Interviewer: The target is a LysR substrate-binding domain-containing protein from Pseudomonadota, with this sequence: MSRGPSASLSRALCRAAEGAGTQVEIVTADATDWTSATFVGARHHIRLIAPASVALDSWLALLPMADIVVPGHVVAEISLVRSQAASHLPVEIGLSALTLAA

The starting design is an 80-residue minibinder: SPRRERERRERLKAQLRDLHWYVRRNAYRTTPALELAARAARELGPEFAQAAAIILKVLAGPKIPEGLAELDRLYERSQQ

The predicted pose of the binder on its target:
């Protein structure tokens, strides 16, 4: 079950990947409510897989600074770790994101 | 009471720390991100009027680095 904008964020990531010339599959997407002294939102942990490609690597390099649109929210942080167990296997991306209600 | 005033001061410090962190991370990303920060600062109350003014200056451009330096100084003073 998704919390906050988790499904919207996952869809936005898939659309952004397609726009960059690659395709990702969402393997898991977890979100927890997050609050600070000033902001209310959700922290997301998303595991994605994709075929290795130049397009994938280019997209991942830009993603932490990308404007990912999730209606009603601001995506304030994106970080990720790319890994690949072997060259014939899909690339795994562990993505962390923070969304704030807007 | 002294306890309530201490708690209030710590809350204000934490709120400004959040705003500083957020603006620093988002100053170059999108206009909606800075608009959220300006609105948040305004809604927190008059103690954050200077922060709100600085955030609006960053939002307006063209001197983002100068506005960020102003916010850094405000933040540093508030944590003393």
């Amino acid at each position: 079950m998704s919390r906050g904008p988790s499904a919207s964020l996952s869809r936005a990531l898939c659309r952004a990947a397609e726009g960059a010339g690659t395709q990702v599959e969402i393997v898991t997407a977890d979100a927890t409510d997050w609050t600070s002294a000033t902001f209310v939102g959700a922290r997301h942990h998303i595991r994605l897989i994709a075929p290795a490609s130049v397009a994938l690597d280019s997209w991942l390099a830009l993603l932490p600074m990308a404007d990912i649109v999730v209606p009603g929210h601001v995506v304030a942080e994106i970080s990720l770790v790319r890994s690949q167990a072997a060259s014939h296997l899909p690339v795994e991306i562990g993505l962390s994101a923070l969304t704030l209600a807007a | 009471s002294p306890r309530r005033e201490r708690e209030r001061r710590e809350r204000l410090k934490a709120q400004l720390r959040d705003l500083h962190w957020y603006v620093r991370r988002n100053a170059y990303r999108t206009t909606p991100a800075l608009e959220l920060a300006a609105r948040a600062a305004r809604e927190l109350g008059p103690e954050f009027a200077q922060a709100a003014a600085i955030i609006l200056k960053v939002l307006a451009g063209p001197k983002i680095p100068e506005g960020l330096a102003e916010l850094d100084r405000l933040y540093e003073r508030s944590q003393q």

Where do they meet?

Designer: The target offers a hydrophobic patch, where Phe39 from a loop joins the strand residues Val74, Ala76, Leu98 and Leu100. Around it lie the Ser36 to Thr38 stretch, a loop carrying Asp67, and another acid, Glu77. The binder faces this site with its first two helices and the loop between them. All the structures here are computed, so every effect on binding is a prediction, not a measurement.

Interviewer: The first mutant changes the binder's threonine 30 to serine and alanine 40 to arginine. Does that undermine what the start does well?

Designer: Thr30, in the loop, rests against the target's Asp67, while Ala40, in helix 2, hardly reaches its Thr38 and Phe39. The pair builds on the start, with a large predicted gain, and both changes carry forward. Ser30 hydrogen-bonds to Asp67, and Arg40 lies against Thr38 and Phe39, bonding to the Thr38 backbone, though the binder's Trp21 leaves target Leu98. Either new hydrogen bond could contribute.

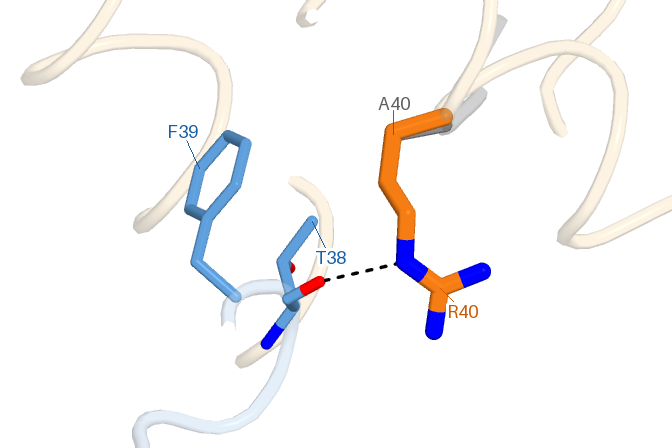
Alanine 40 to arginine beside Thr38 and Phe39, with the old side chain gray, the new one orange and target residues blue. Each close-up shows one of several predicted models, with close polar atoms joined by dashes; the text counts only contacts that most of the models share.

Interviewer: Would leucine 19 to glycine with tyrosine 22 to glutamine be expected to raise or lower binding, relative to the best design so far?

Designer: Both sit in helix 1, Leu19 against the target's Thr38 and Tyr22 against its Phe39, Ala76 and Leu100. The changes are predicted to lower it, by a lot. No reliable bound arrangement emerges. Losing hydrophobic cover is a plausible cause, and glycine may also loosen the helix.

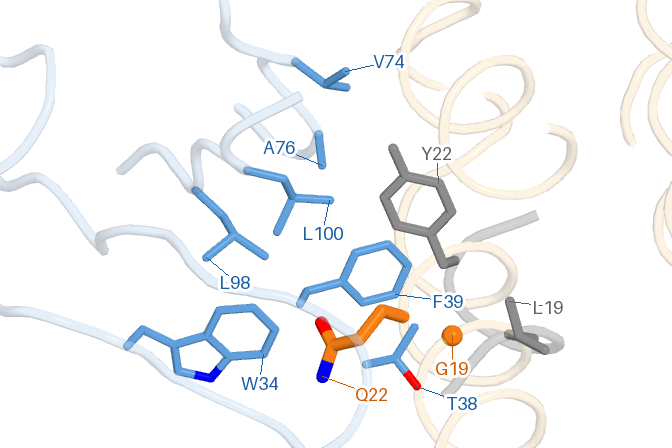
Leucine 19 to glycine and tyrosine 22 to glutamine, near the target's Thr38, Phe39, Ala76 and Leu100.

Interviewer: Asn26, in helix 1, touches the target's Ala76 and hydrogen-bonds to its backbone. After asparagine 26 to isoleucine, is modeled binding more or less avid?

Designer: Less avid, the prediction says. Isoleucine still touches Ala76, but its side chain cannot hydrogen-bond, and the binder's Arg29 loses its bond to the target's Ala66 backbone. A new contact between binder Leu19 and target Phe39 apparently doesn't compensate.

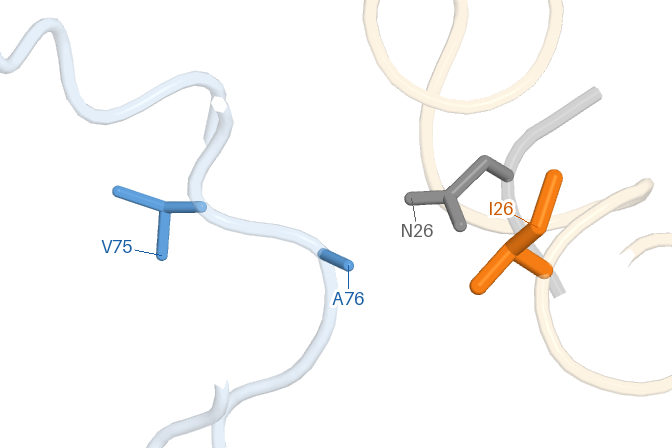
Asparagine 26 to isoleucine, beside the target's Val75 and Ala76.

Interviewer: Should I expect tyrosine 22 to arginine to boost binding, in place of that ring on the target's Phe39, Ala76 and Leu100?

Designer: No, expect a steep decline. The mutant has no convincing placement on the target, probably because burying a charge among those nonpolar side chains is costly.

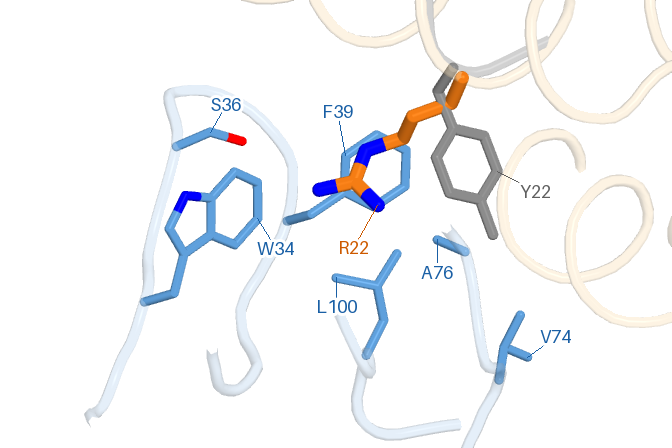
Tyrosine 22 to arginine, laid onto the earlier design's pose near the target's Phe39, Ala76 and Leu100.

Interviewer: True or false: with arginine 29 to tryptophan and proline 32 to lysine, the mutant is predicted to bind less tightly than the best design so far.

Designer: Arg29, in the loop, touches the target's Met65 and Ala76 and bonds to its backbone at Ala66 and Val75. Pro32, in helix 2, only grazes its Asp67 and Val74. True, predicted binding is far weaker. Trp29 keeps just the Met65 contact, Lys32 scarcely engages, and the binder's Tyr22 and Asn26 lose interactions with Ala76. I suspect the missing backbone bonds, though neither change is isolated.

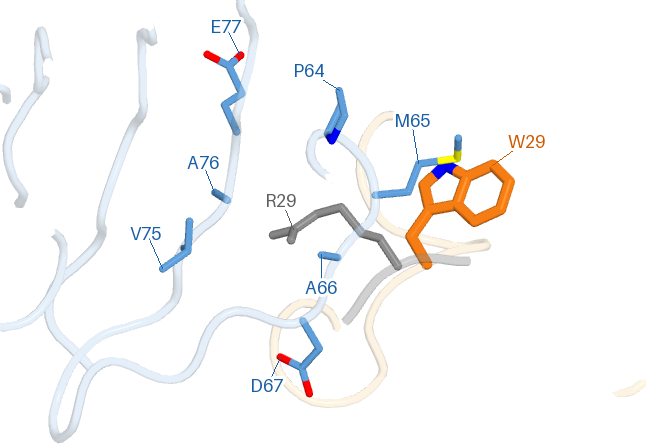
Arginine 29 to tryptophan, among the target's Met65, Ala66, Val75 and Ala76.

Interviewer: The binder's Ser30 hydrogen-bonds to target Asp67. Quick check on serine 30 to leucine: gain, loss, or wash?

Designer: A large predicted loss, with no dependable model of the complex. Leucine gives up the hydroxyl and brings a larger, greasy group next to a carboxylate, which likely suits this spot poorly.

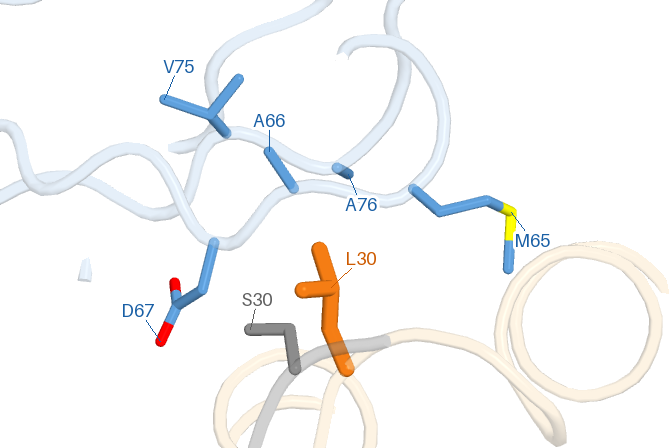
Serine 30 to leucine, near the target's Met65, Ala66 and Asp67.

Interviewer: Ala14, in helix 1, only brushes the target's Ala37 and Thr38. Does alanine 14 to glycine undermine the best design so far?

Designer: Yes, it weakens predicted binding. The contacts look the same, so they don't explain it. Glycine's flexibility may make the helix less stable.

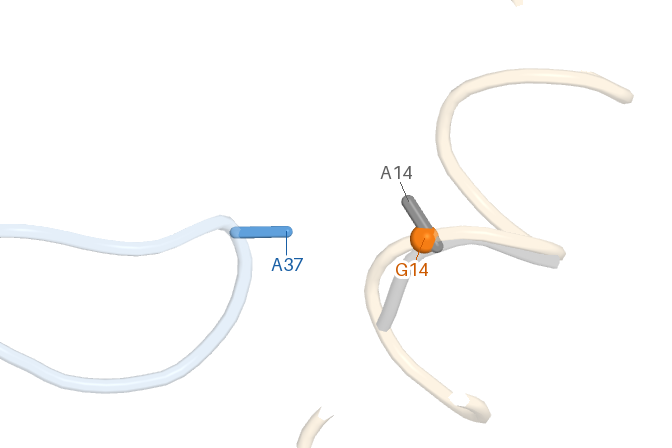
Alanine 14 to glycine, beside the target's Ala37.

Interviewer: The binder's Pro32 makes little contact with target Asp67 and Val74. Would proline 32 to arginine be expected to raise or lower binding?

Designer: The prediction is a rise, and this becomes the best design so far. Arg32 forms a salt bridge with Asp67. That charge pairing seems to outweigh the loss of the bond from binder Asn26 to the target's Ala76 backbone.

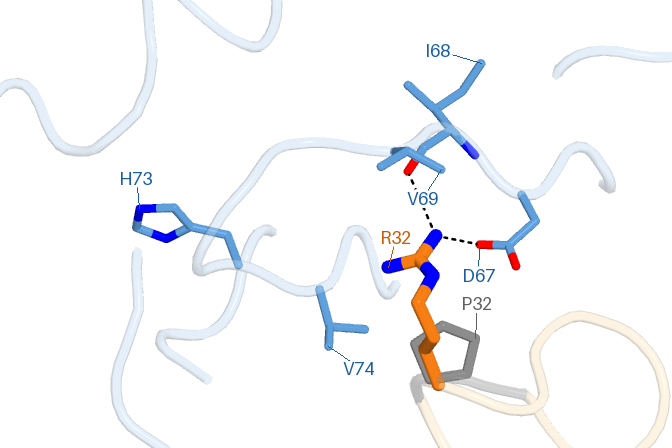
Proline 32 to arginine, near the target's Asp67, Val69 and Val74.

Interviewer: In this new background, Asn26 hardly meets the target's Ala76. After asparagine 26 to isoleucine here, is the binder expected to hold on more or less avidly?

Designer: Much less avidly, by prediction. Ile26 settles against Ala76 and binder Arg29 gains a bond to that residue's backbone, but binder Tyr22 loses touch with it. Since asparagine has no hydrogen bond to lose this time, that bond can't be the whole story. Branched isoleucine may disturb its neighbors in both backgrounds.

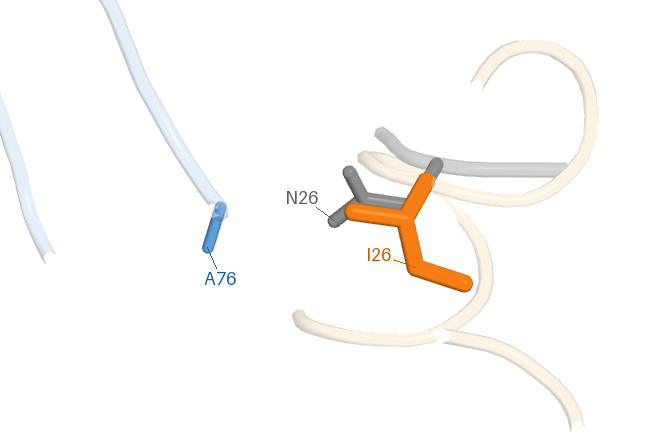
Asparagine 26 to isoleucine, next to the target's Ala76.

Interviewer: Should I expect a boost from aspartate 18 to tyrosine?

Designer: Asp18, in helix 1, hydrogen-bonds to the target's Ser36 and Thr38 side chains and its Ala37 and Thr38 backbone, while nestling against Thr38 and Phe39. Expect a sharp decline without it. The mutant finds no credible binding position. A small carboxylate can gather hydroxyl and backbone donors around itself in a way a bulky ring presumably cannot.

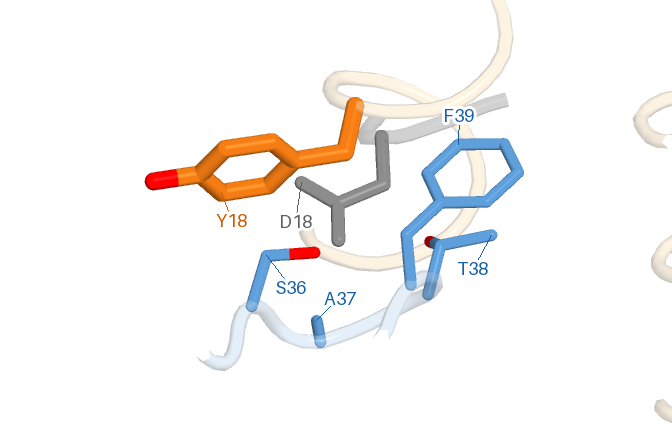
Aspartate 18 to tyrosine, by the target's Ser36, Ala37, Thr38 and Phe39.

Interviewer: True or false: arginine 25 to tyrosine with arginine 29 to methionine gives looser predicted binding than the best design so far.

Designer: Arg25, in helix 1, lies against the target's Glu77 in a salt bridge, and Arg29 still touches its Met65 and Ala76 and bonds to its Ala66 and Val75 backbone. True, computed binding is far looser, and the binder's placement becomes uncertain. Removing both positive charges and their hydrogen-bond donors is the likely cause, though I can't divide the blame.

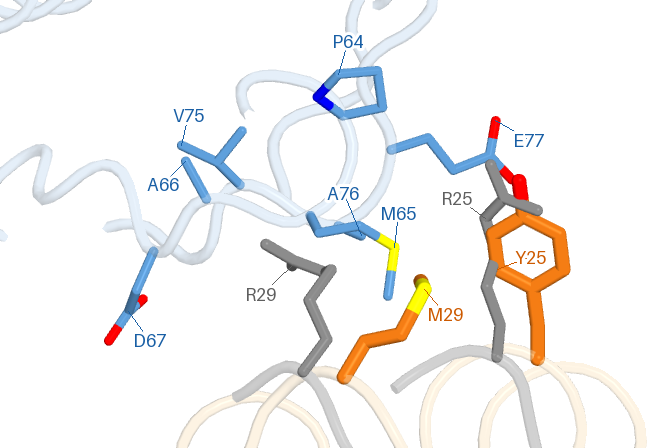
Arginine 25 to tyrosine and arginine 29 to methionine, near the target's Met65, Ala66, Val75 and Glu77.

Interviewer: Back to the binder's Tyr22, over target Phe39, Ala76 and Leu100. Tyrosine 22 to glutamate: gain, loss, or wash?

Designer: A heavy predicted loss, without a trustworthy bound structure. With arginine faring similarly, the patch appears to reject charge of either sign.

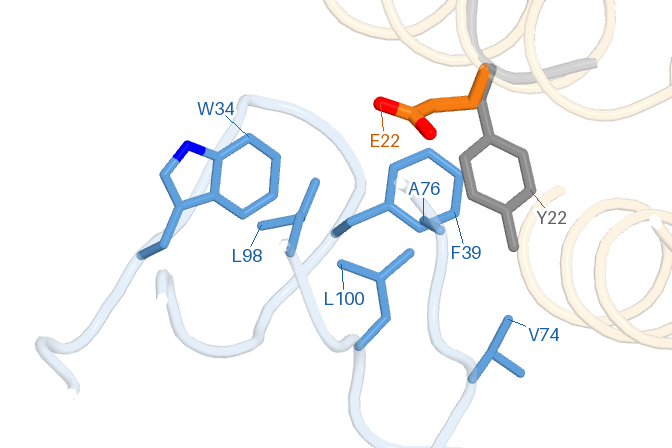
Tyrosine 22 to glutamate, laid onto the earlier design's pose near the target's Phe39, Ala76 and Leu100.

Interviewer: Arginine 25 to phenylalanine replaces only the salt-bridge partner of the target's Glu77. Does it undermine the best design so far?

Designer: Yes, severely, according to the prediction. Phe25 leans on the target's Ala76 and Glu77, and binder Arg29 gains a bond to the Ala76 backbone, but the salt bridge is gone. Covering an acid with a nonpolar ring, with no balancing charge, is probably unfavorable.

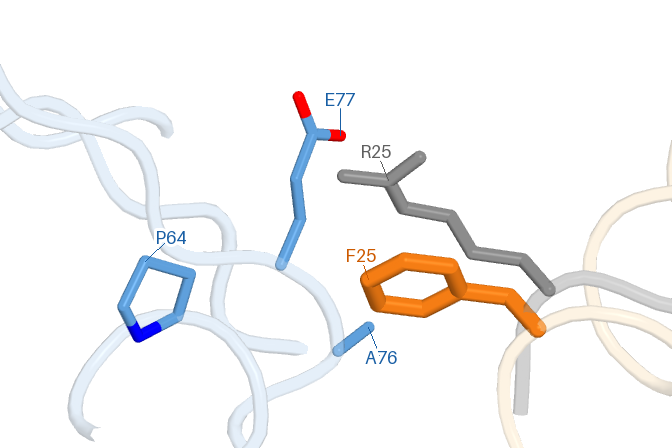
Arginine 25 to phenylalanine, beside the target's Pro64, Ala76 and Glu77.

Interviewer: The binder's Arg39, in helix 2, just skims target Ala102. Would arginine 39 to tryptophan raise or lower expected binding?

Designer: Lower it, going by the prediction. Trp39 makes no consistent contact with the target, so the contacts offer little explanation. A large hydrophobic group may simply have nothing to rest on here.

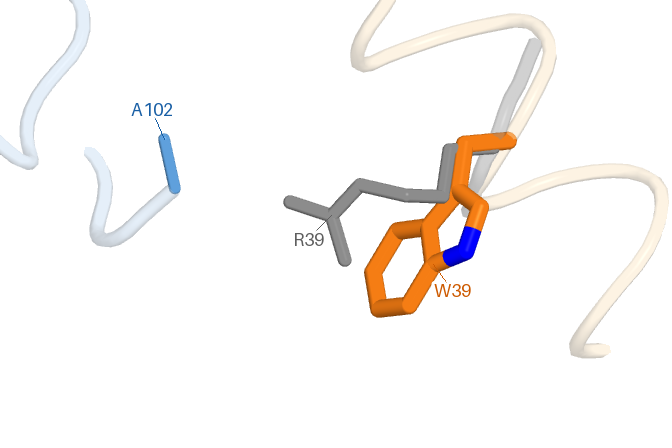
Arginine 39 to tryptophan, near the target's Ala102.

Interviewer: Tyrosine 22 to leucine again replaces the ring on the target's Phe39, Ala76 and Leu100. Is modeled binding more or less avid?

Designer: Far more avid in the prediction, making this the best design so far. Leu22 keeps those same partners, while the binder's Trp21 gains contact with Phe39 and Ala76 and a hydrogen bond to target Glu77. My inference is that leucine preserves the hydrophobic character that glutamine, arginine and glutamate lack, yet is compact enough to let the neighboring tryptophan in.

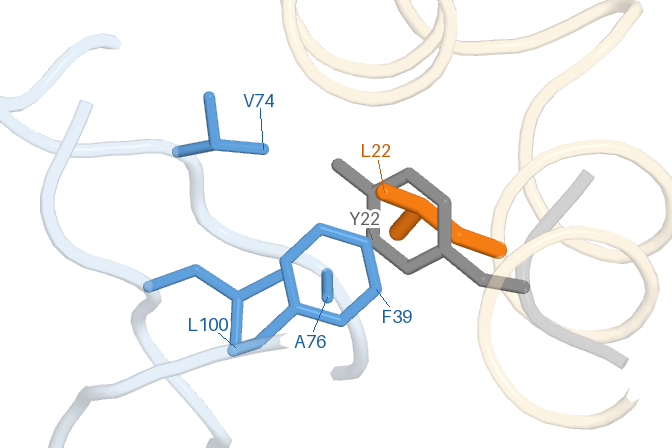
Tyrosine 22 to leucine, among the target's Phe39, Val74, Ala76 and Leu100.

Interviewer: True or false: with arginine 25 to lysine and arginine 32 to phenylalanine, the mutant is expected to bind less tightly than that design.

Designer: Arg25 pairs with the target's Glu77, and Arg32 pairs with its Asp67 and touches its Val69. False, predicted binding is roughly equal, and the arginines stay. Lys25 and Phe32 touch Glu77 and Asp67 respectively without salt bridges, and binder Arg29 loses a bond to the target's Ala76 backbone. The contacts don't explain this tolerance, though lysine does keep a positive charge near Glu77.

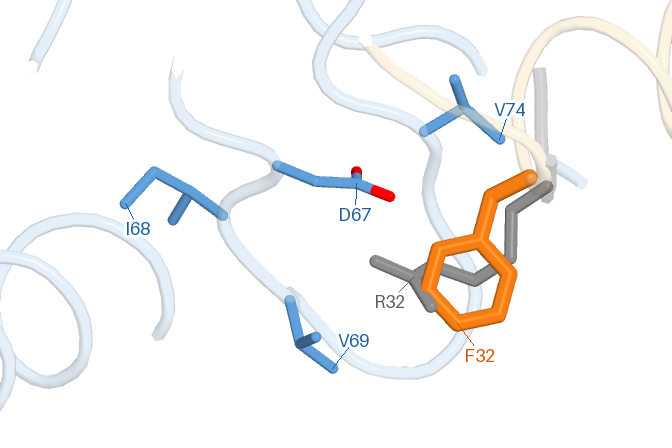
Arginine 32 to phenylalanine, near the target's Asp67, Val69 and Val74.

Interviewer: Aspartate 18 to histidine with leucine 36 to valine: gain, loss, or wash?

Designer: Asp18 holds its hydrogen-bond network with the target's Ser36 to Thr38, and Leu36, in helix 2, covers its Phe39, Val74 and Leu100. This is a large predicted loss. His18 bonds to the Ser36 and Thr38 side chains but not the backbone, and Val36 reaches only Val74. The binder's Trp21 loses its Phe39 contact and its bond to Glu77, and its Arg40 slips off Thr38, although its Gln15 gains a bond to the target's Ala37 backbone. Either change could be responsible.

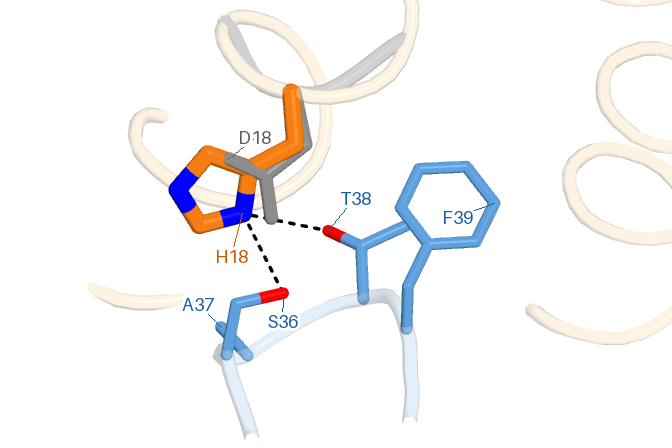
Aspartate 18 to histidine, by the target's Ser36, Ala37, Thr38 and Phe39.

Interviewer: Which design comes out best overall?

Designer: The one combining tyrosine 22 to leucine, threonine 30 to serine, proline 32 to arginine and alanine 40 to arginine. It is predicted to bind far better than the start, with a confidently modeled interface. Its sequence is: SPRRERERRERLKAQLRDLHWLVRRNAYRSTRALELAARRARELGPEFAQAAAIILKVLAGPKIPEGLAELDRLYERSQQ

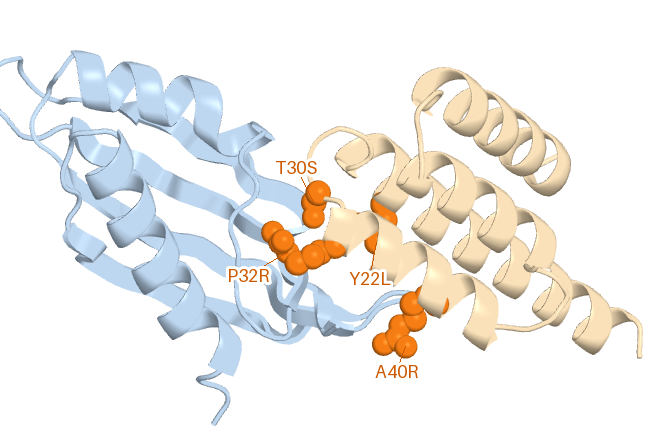
The whole final complex, with the target pale blue, the binder pale orange and side chains that differ from the start as orange spheres.

Interviewer: So what does this target want from a binder?

Designer: The predictions favor a hydrophobic center with a polar rim. In the center, the binder's Leu22, Trp21 and Leu36 cover the patch around the target's Phe39 and Leu100. At the rim, they favor aspartate at 18 for the target's Ser36 to Thr38 loop, a positive residue at 25 near its Glu77, and Asn26 and probably Arg29 for its backbone.

Arg32 beats proline beside the target's Asp67, though that salt bridge may be dispensable. The binder's Ser30 and Arg40 help as a pair, but only Arg40 shows steady target contact in the final model.

The predictions argue against charge at 22, bulky replacements at 18, leucine at 30, isoleucine at 26, aromatic rings at 25 or 39, and glycine in helix 1, even where it hardly meets the target.